An antibody binding the peptidase inhibitor I78 family protein from Xanthomonadaceae faced a chemically mixed surface. Small nonpolar side chains and backbone groups lay beside loops rich in both arginine and aspartate, so a side chain that suited one neighbor could easily conflict with the next. All structures and binding effects described here came from computation, not from measurement.

The target, possibly a single domain of the protein, was: MLSGCISSVGPRVSGSGRCSDESLHWAVGQPANEENMRRISRESGAGLVNPIGPDRSVQKDHRDDRLRVFIDANNVIQAARCE

The starting antibody Fv was: VH: QVQLPESGPRLVKPSETLSLTCSVSGESVNNRNIYWTWIRQHPGKGLEWIGNILYSYLTKYSPSLKTRLTISIDTSKNQFYLRLNSATAADTAVYYCARYIEVVDDSGNYVDLMDVWGQGTTVTVSS VL: DIVMTQSPLSLPVTPGEPASISCRSSQSLLDRSGNNYLDWYLQKPGQSPQLLIYLASNRFSGVPDRFSGSGSGTYFTLKISRVEAEDVGVYYCMQARRLPLTFGQGTKVEIK

A model of the two together, with the target as the first chain:
């Protein structure tokens, strides 16, 4: 339903996008909906945005162009970190 | 088991819009671990990444194409799309869709792999 | 953009011979975790590209052990220990360190 209406356009980011998570505290406690995820992507400048569900553990690798967005079972953002 | 056939018009006139569909089977387009990807191959030349989309809205576009480029998803049809406005002869290429998937390898590392590609579809931009 | 440069661009081989293809990047592909974001693909005649090697040295599932990758930073090598007829095609390196993803120009391997 909603994805079809929104799927035609997403944020446009040029370059590799070095990630910054300094300004993302507002996102904690917010729903991981399209509006918030687009804003997180834009504000982080990240080239990669990886949503991480509650049943996923993550490897301790590191990319300086990646934002991981940790999301609980209720689709609520728990953390957003450049890693 | 995952298959990614491309489809769309094979001939596009200059200044018109090049539009392609990738039909995904064996996997959901709404998978948070997959960047659905378009790549093209110019005649007698190598491969060029065009862009990708995660979910229906997290898009990344090649800087050289971004002003003309839209990638989108229709989750109800399990398809994703390439739309390239203002086509020129330079857009003549074989177009591939591919999945760029985050997986855990045998050593436990998360890695991104472009492991499945479509068969490719040739688009010619000509009068 | 990270520029990827392959050498040689054409590589005629005799079956049973080793083959070696190099790939250079204009920027380091090594991150602080020790990963080199360099993948190798083979495009056989009339086919789509297929993944051979990821993270510089790891063989993808089903890839024969005659293929090996090595290198770090800005210089990488793909080796085929004994070329078989089915190995003909165009080999591409690709960097996955930064968007846009970029490919080398390709190395055409063919039986002479």
């Amino acid at each position: 339903m909603l994805s079809g209406c929104i799927s035609s356009v997403g944020p446009r980011v040029s370059g590799s996008g070095r990630c910054s998570d300094e300004s993302l505290h507002w996102a904690v406690g917010q729903p991981a909906n399209e509006e918030n995820m687009r804003r997180i992507s834009r504000e982080s400048g990240a080239g990669l945005v990886n949503p991480i569900g509650p049943d996923r553990s993550v490897q301790k690798d590191h990319r300086d162009d990646r934002l991981r967005v940790f999301i609980d079972a209720n689709n609520v953002i728990q953390a957003a970190r450049c890693e | 088991q995952v298959q990614l056939p491309e489809s769309g018009p094979r001939l596009v006139k200059p200044s018109e819009t090049l539009s392609l569909t990738c039909s995904v089977s064996g996997e959901s387009v709404n998978n948070r671990n997959i960047y659905w990807t378009w790549i093209r191959q110019h005649p007698g030349k190598g491969l060029e990444w065009i862009g990708n989309i995660l979910y229906s809205y997290l898009t990344k576009y090649s800087p050289s194409l971004k002003t003309r480029l839209t990638i989108s998803i229709d989750t109800s049809k399990n398809q994703f799309y390439l739309r390239l406005n203002s086509a020129t002869a330079a857009d003549t290429a074989v177009y591939y869709c591919a999945r760029y998937i985050e997986v855990v390898d045998d050593s436990g590392n998360y890695v991104d792999l472009m492991d499945v590609w479509g068969q490719g579809t040739t688009v010619t931009v000509s009068s | 953009d990270i520029v990827m440069t392959q050498s040689p661009l054409s590589l005629p081989v005799t079956p049973g011979e080793p083959a070696s293809i190099s790939c250079r990047s204009s920027q380091s592909l090594l991150d602080r975790s020790g990963n080199n974001y360099l993948d190798w693909y083979l495009q056989k005649p009339g086919q789509s590209p297929q993944l051979l090697i990821y993270l510089a040295s790891n063989r993808f599932s089903g890839v024969p052990d005659r293929f090996s990758g090595s290198g770090s930073g800005t210089y990488f090598t793909l080796k085929i220990s004994r070329v078989e007829a089915e190995d003909v095609g165009v080999y591409y390196c690709m960097q996955a360190r930064r968007l846009p993803l970029t490919f080398g120009q390709g190395t055409k391997v063919e039986i002479k």

Residues were numbered sequentially along each chain, not by an antibody numbering scheme. The starting design, which served as the first lead, could not be placed reliably on the target.

Following heavy-chain Tyr61Leu with light-chain Tyr37Glu and Leu99Gln, predicted binding was reduced. These mutations removed aromatic rings from CDR-H2 and CDR-L1 and made CDR-L3 more polar. Neither version had a dependable binding mode, so contacts could not explain the decline, and the start was kept.

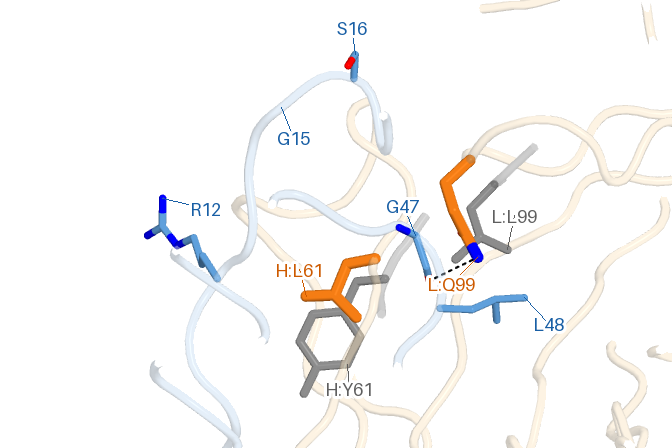
Light-chain Leu99Gln and heavy-chain Tyr61Leu are shown with target Arg12, Gly15, Ser16, Gly47 and Leu48, with old side chains gray, new ones orange and target residues blue. Dashes in these pictures mark polar contacts in a single prediction; some don't hold up in repeat predictions, and the text doesn't count them.

The binder with heavy-chain Tyr35Leu and light-chain Ser33Lys and Tyr37Glu was expected to bind less avidly than the current lead. It lost aromatic rings from CDR-H1 and CDR-L1 and gained charges in the latter. Its placement remained uncertain, leaving no structural explanation, and it was dropped.

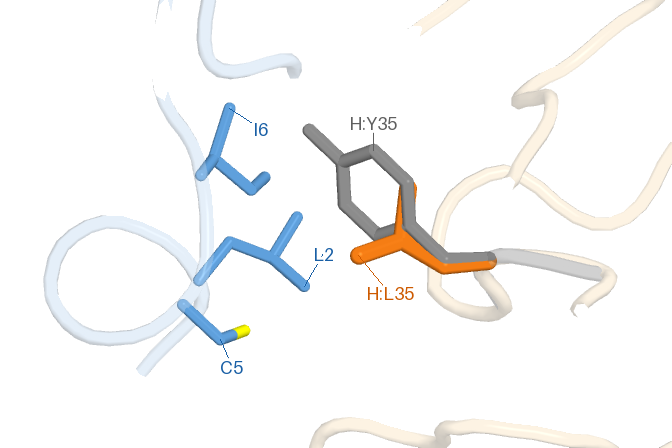
Heavy-chain Tyr35Leu is shown with target Leu2, Cys5 and Ile6, the old binder laid onto the new pose.

The complex bearing heavy-chain Tyr57Met and Gly108Pro and light-chain Leu99Ser was predicted to be looser than that of the current lead. Proline restricts the backbone and serine offers less nonpolar surface than leucine, but without a trustworthy model no cause could be assigned. The start remained the lead.

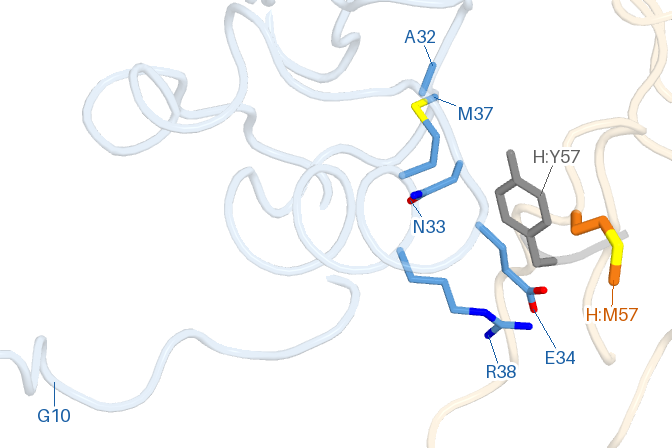
Heavy-chain Tyr57Met is shown with target Glu34, Met37 and Arg38.

Following heavy-chain Leu58Ile, Lys60Trp and Asp112Thr, predicted binding was greatly enhanced, and a well-defined complex emerged. In CDR-H2, Ile58 rested against target Met37 and Ser41, while Trp60 lay against target Val13, Gly47 and Val49 and hydrogen-bonded to the backbone of Ala46. Thr112 in CDR-H3 only grazed target Leu48. An indole, with its broad nonpolar face and a hydrogen-bond donor, plausibly suited this uncharged patch better than lysine, although no mutation was tested alone. All three were carried forward.

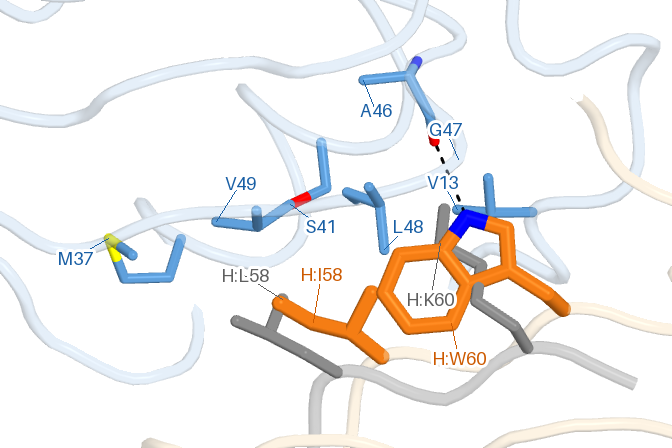
Heavy-chain Lys60Trp and Leu58Ile are shown with target Val13, Met37, Ser41, Ala46, Gly47 and Val49.

The binder with heavy-chain Arg32Ser and Val103Thr and light-chain Ala96Lys was expected to bind more avidly than the current lead, and replaced it. In CDR-H1, Arg32 had brushed target Asn75, whereas Ser32 lightly touched Val49, Pro51 and Arg56. Heavy-chain position 103 made no lasting contact either way, and light-chain position 96 kept its backbone hydrogen bond to target Arg63.

The binder also shifted. Heavy-chain Glu102 gained a salt bridge to target Arg66, Thr112 settled against target Leu48, and Tyr110 moved from target Asn50 to Asp61. Heavy-chain Leu69 lost its backbone hydrogen bond to target Arg12, and Asn109 left target Asp61. The gain may have come from this reseating rather than from any one new side chain.

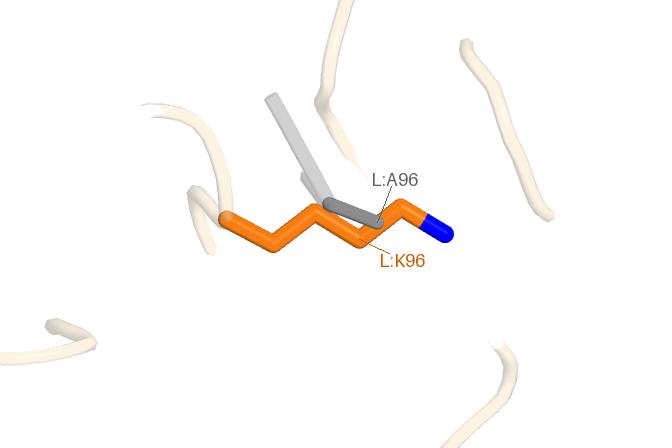
Light-chain Ala96Lys is shown, with no target residue near enough to be drawn.

The complex bearing light-chain Lys96Arg was predicted to be looser than that of the current lead. The CDR-L3 backbone still bonded to target Arg63, but the new guanidinium brought positive charge close to that arginine, which lysine had not done. Repulsion was a plausible cause. Light-chain Ser33 gained a hydrogen bond to the backbone of target His62, but light-chain Arg32 stopped resting against His62, and heavy-chain Thr112 left target Leu48. Lys96 was kept.

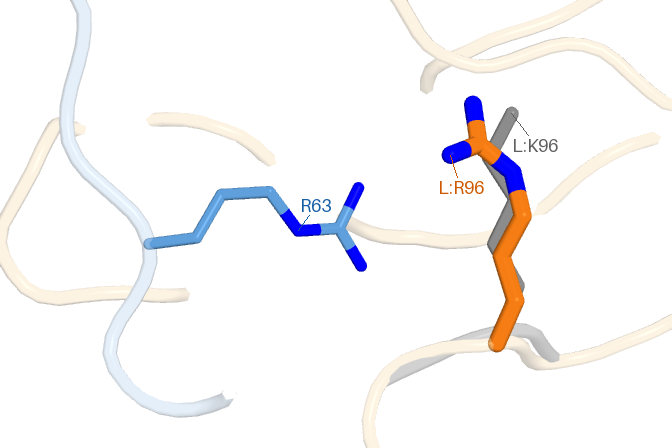
Light-chain Lys96Arg is shown with target Arg63.

Following heavy-chain Thr59Gln and Thr112Trp and light-chain Arg97Asn, predicted binding was sharply reduced and the complex was no longer well defined. In the lead, Thr59 in CDR-H2 had paired backbone to backbone with target Val13, Thr112 had touched target Leu48, and Arg97 in CDR-L3 had formed a salt bridge with target Asp64. Losing that charge or crowding Leu48 with an indole could each have contributed. None was retained.

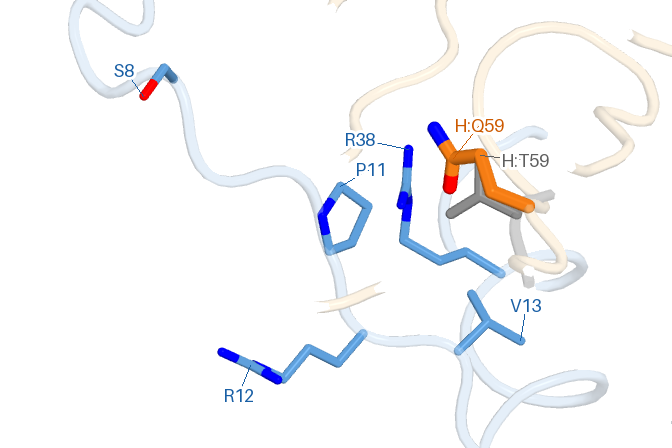
Heavy-chain Thr59Gln is shown with target Pro11, Arg12 and Val13.

The binder with heavy-chain Tyr61Lys, Glu102Lys and Tyr110Arg was expected to bind far less avidly than the current lead, and had no reliable placement. Tyr61 had rested on target Arg12. In CDR-H3, Glu102 had bonded to target Asn50 and Arg66, while Tyr110 had hydrogen-bonded to target Arg56 and lain against Gln59 and Asp61. Each mutation put a positive charge where the old residue had met an arginine, suggesting repulsion. The design was discarded.

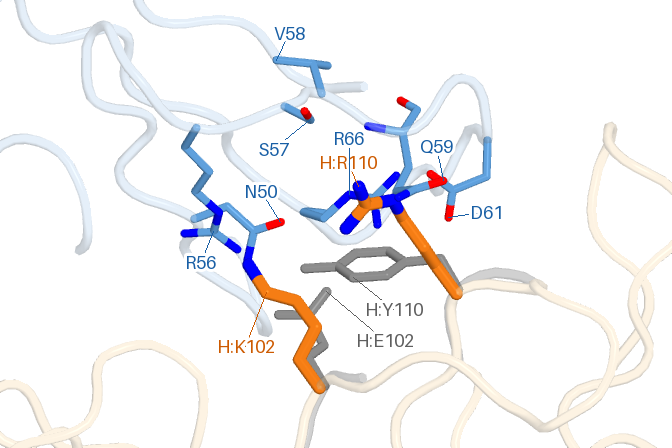
Heavy-chain Tyr110Arg and Glu102Lys are shown with target Asn50, Arg56, Gln59, Asp61 and Arg66, the variant laid onto the earlier pose.

The complex bearing heavy-chain Tyr55Leu was predicted to be tighter than that of the current lead. The CDR-H2 tyrosine had pressed against target Pro51, which the leucine hardly reached. However, heavy-chain Ser32 now sat against Pro51, and heavy-chain Asn33 gained a hydrogen bond to target Arg56. The smaller side chain apparently made room for CDR-H1, and this design became the lead.

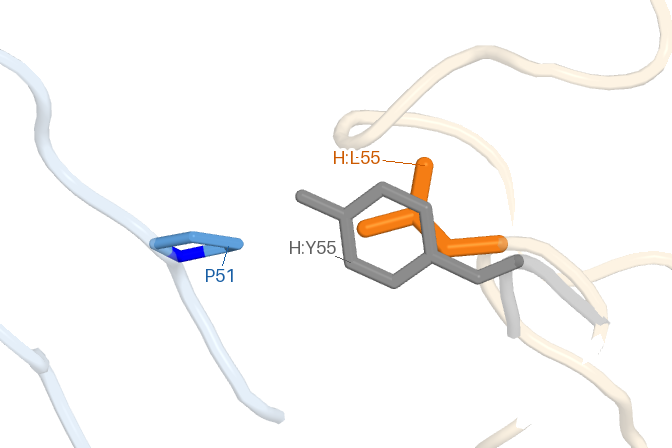
Heavy-chain Tyr55Leu is shown with target Pro51.

Following heavy-chain Asn33Glu and Glu102Leu and light-chain Arg98Asp, predicted binding was greatly reduced. Glu33 turned the hydrogen bond with target Arg56 into a salt bridge. In CDR-L3, Asp98 paired with target Arg18, where Arg98 had faced a like charge, but gave up the salt bridge to target Asp64 and the contact with Ser16. Leu102 touched target Asn50 but could neither hydrogen-bond to it nor pair with Arg66. The new ion pairs seemingly did not make up for those lost, and the lead stood.

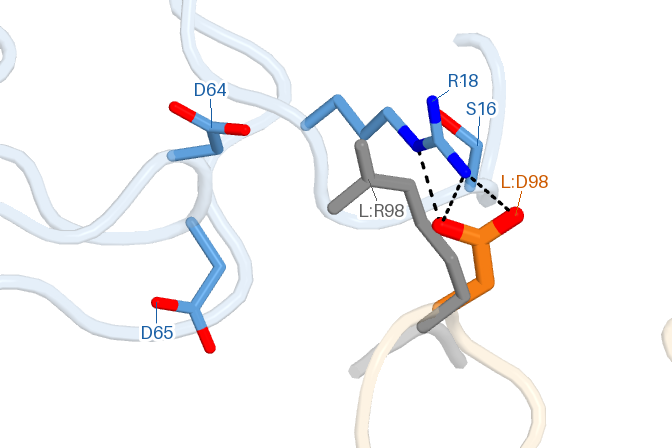
Light-chain Arg98Asp is shown with target Ser16, Arg18, Asp64 and Asp65.

The binder with heavy-chain Tyr110Phe and light-chain Arg97Lys and Arg98Gln was expected to bind far less avidly than the current lead. Phe110 kept the ring contacts with target Gln59 and Asp61 and also reached Arg66. Lys97 merely skimmed target Arg63 and Asp65, and Gln98 retained only Ser16. Both light-chain positions thus escaped the like charge of target Arg18 but lost their salt bridges to Asp64. That loss was the likeliest cause, even though light-chain Arg32 picked up bonds to target Asp64 and His62. These mutations were dropped.

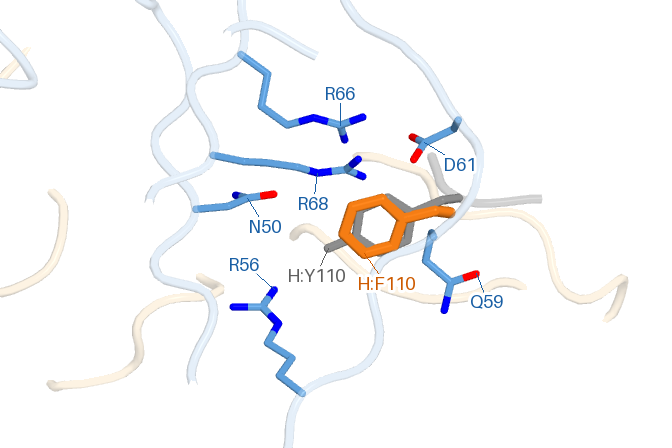
Heavy-chain Tyr110Phe is shown with target Gln59, Asp61 and Arg66.

The complex bearing heavy-chain Ser32Thr, Tyr57Lys and Tyr110Glu was predicted to be much looser than that of the current lead, and could not be modelled with confidence. Ser32 had touched target Pro51 and hydrogen-bonded to Arg56. Tyr57 in CDR-H2 had lain along target helix residues Glu34, Met37 and Arg38, with a backbone hydrogen bond to the last. Lysine there and glutamate at heavy-chain position 110 may each have traded a useful ring for a charge beside a like one, on target Arg38 and Asp61 respectively. The lead was unchanged.

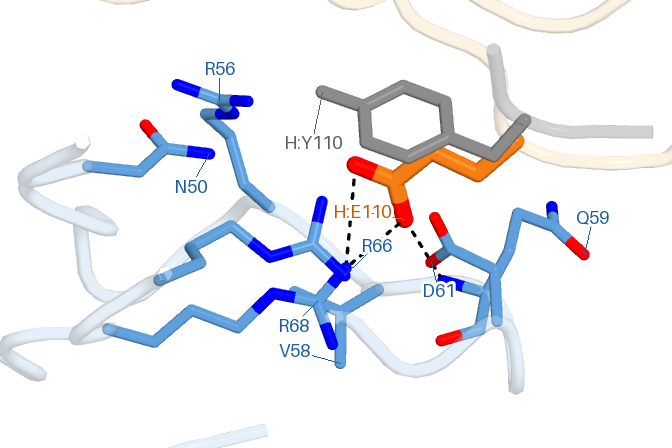
Heavy-chain Tyr110Glu is shown with target Arg56, Gln59, Asp61 and Arg66.

Following heavy-chain Asn109Leu, predicted binding was essentially unaltered. Neither residue at this CDR-H3 position held a stable contact with the target, which probably explained the tolerance. Light-chain Arg32 gained a hydrogen bond to target His62 without evident benefit, and the mutation was not adopted.

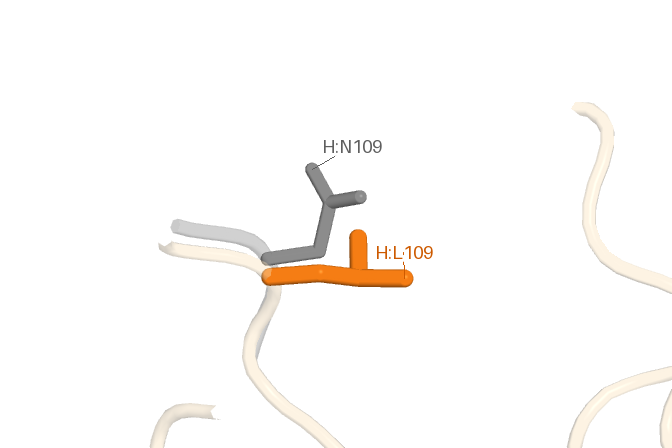
Heavy-chain Asn109Leu is shown, with no target residue near enough to be drawn.

The binder with heavy-chain Ile58Leu and light-chain Tyr37Phe and Arg97Tyr was expected to bind less avidly than the current lead. Leu58 kept target Val49 but exchanged Ser41 for Met37 and Arg38, and Phe37 rested on target Arg63 as tyrosine had. Tyr97 lay against target Arg18 and bonded to it through its backbone, but gave up the salt bridge to Asp64. Light-chain Arg98 also lost Asp64, although light-chain Arg32 gained it. Light-chain Leu99 lost its backbone pairing with target Ser16, and heavy-chain Leu54 left target Val49. Disruption of CDR-L3 was a plausible cause, and the lead was kept.

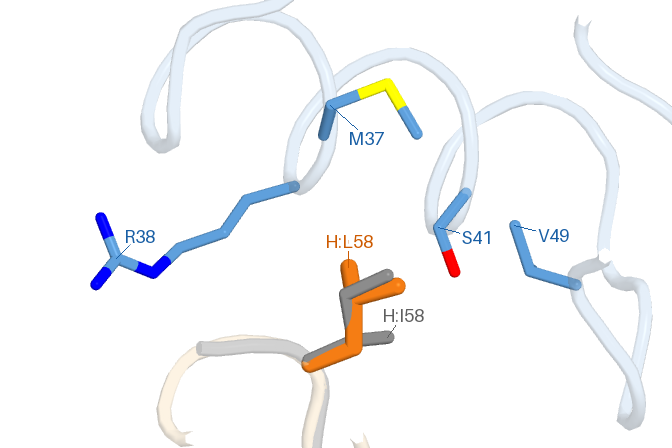
Heavy-chain Ile58Leu is shown with target Met37, Arg38, Ser41 and Val49, the old binder laid onto the new pose.

The complex bearing heavy-chain Asn33Tyr, Ile101Glu and Asn109Leu was predicted to be tighter than that of the current lead. Tyr33 preserved the hydrogen bond to target Arg56 and also lay against it, as aromatic rings often do with arginine. Positions 101 and 109 in CDR-H3 made no persistent contact before or after. Since Asn109Leu alone had been neutral, Tyr33 offered the simplest explanation, though an indirect effect of Glu101 was not excluded. All three were adopted.

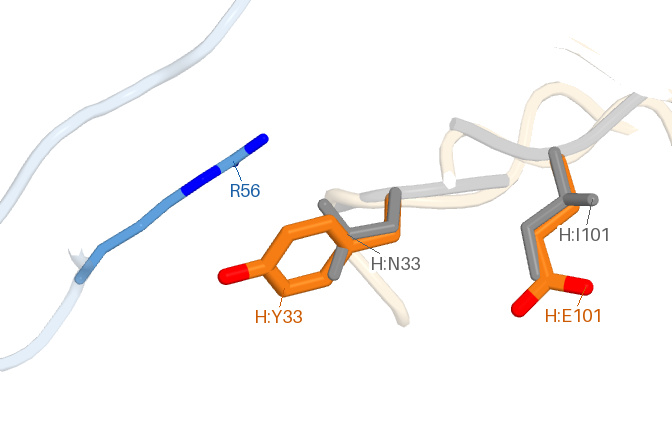
Heavy-chain Asn33Tyr and Ile101Glu are shown with target Arg56.

That design was the best overall, with a confidently modelled interface and far better predicted binding than the start: VH: QVQLPESGPRLVKPSETLSLTCSVSGESVNNSYIYWTWIRQHPGKGLEWIGNILLSYITWYSPSLKTRLTISIDTSKNQFYLRLNSATAADTAVYYCARYEETVDDSGLYVTLMDVWGQGTTVTVSS VL: DIVMTQSPLSLPVTPGEPASISCRSSQSLLDRSGNNYLDWYLQKPGQSPQLLIYLASNRFSGVPDRFSGSGSGTYFTLKISRVEAEDVGVYYCMQKRRLPLTFGQGTKVEIK

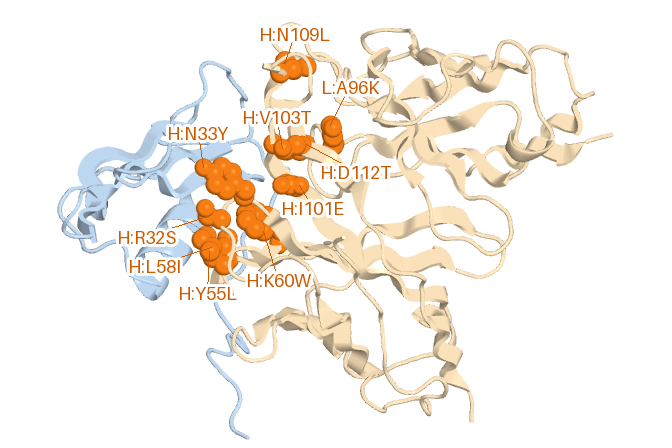
The final complex is shown with the target pale blue, the binder pale orange and side chains that differ from the start as orange spheres.

The predictions favored nonpolar and aromatic heavy-chain residues over the target's strand and helix: Trp60 at target Val13, Gly47 and Val49, Ile58 at Ser41 and Val49, Tyr57 along the helix, and Tyr35 and the compact Thr112 at Leu48. They also favored leucine over tyrosine at heavy-chain position 55, leaving Ser32 against target Pro51. Heavy-chain Thr59 and light-chain Leu99 supplied backbone pairing with target Val13 and Ser16.

Around the charged loops, the favored design used tyrosines (heavy-chain 33, 61 and 110 and light-chain 37) against target Arg56, Arg12, Asp61 and Arg63 respectively. Its salt bridges ran from heavy-chain Glu102 to target Arg66 and from light-chain Arg97 and Arg98 to target Asp64. The predictions disfavored designs that gave up those salt bridges, replaced interface tyrosines with charged residues, or put arginine at light-chain position 96. Most of these mutations were tested in groups, so the combinations were better supported than any single position.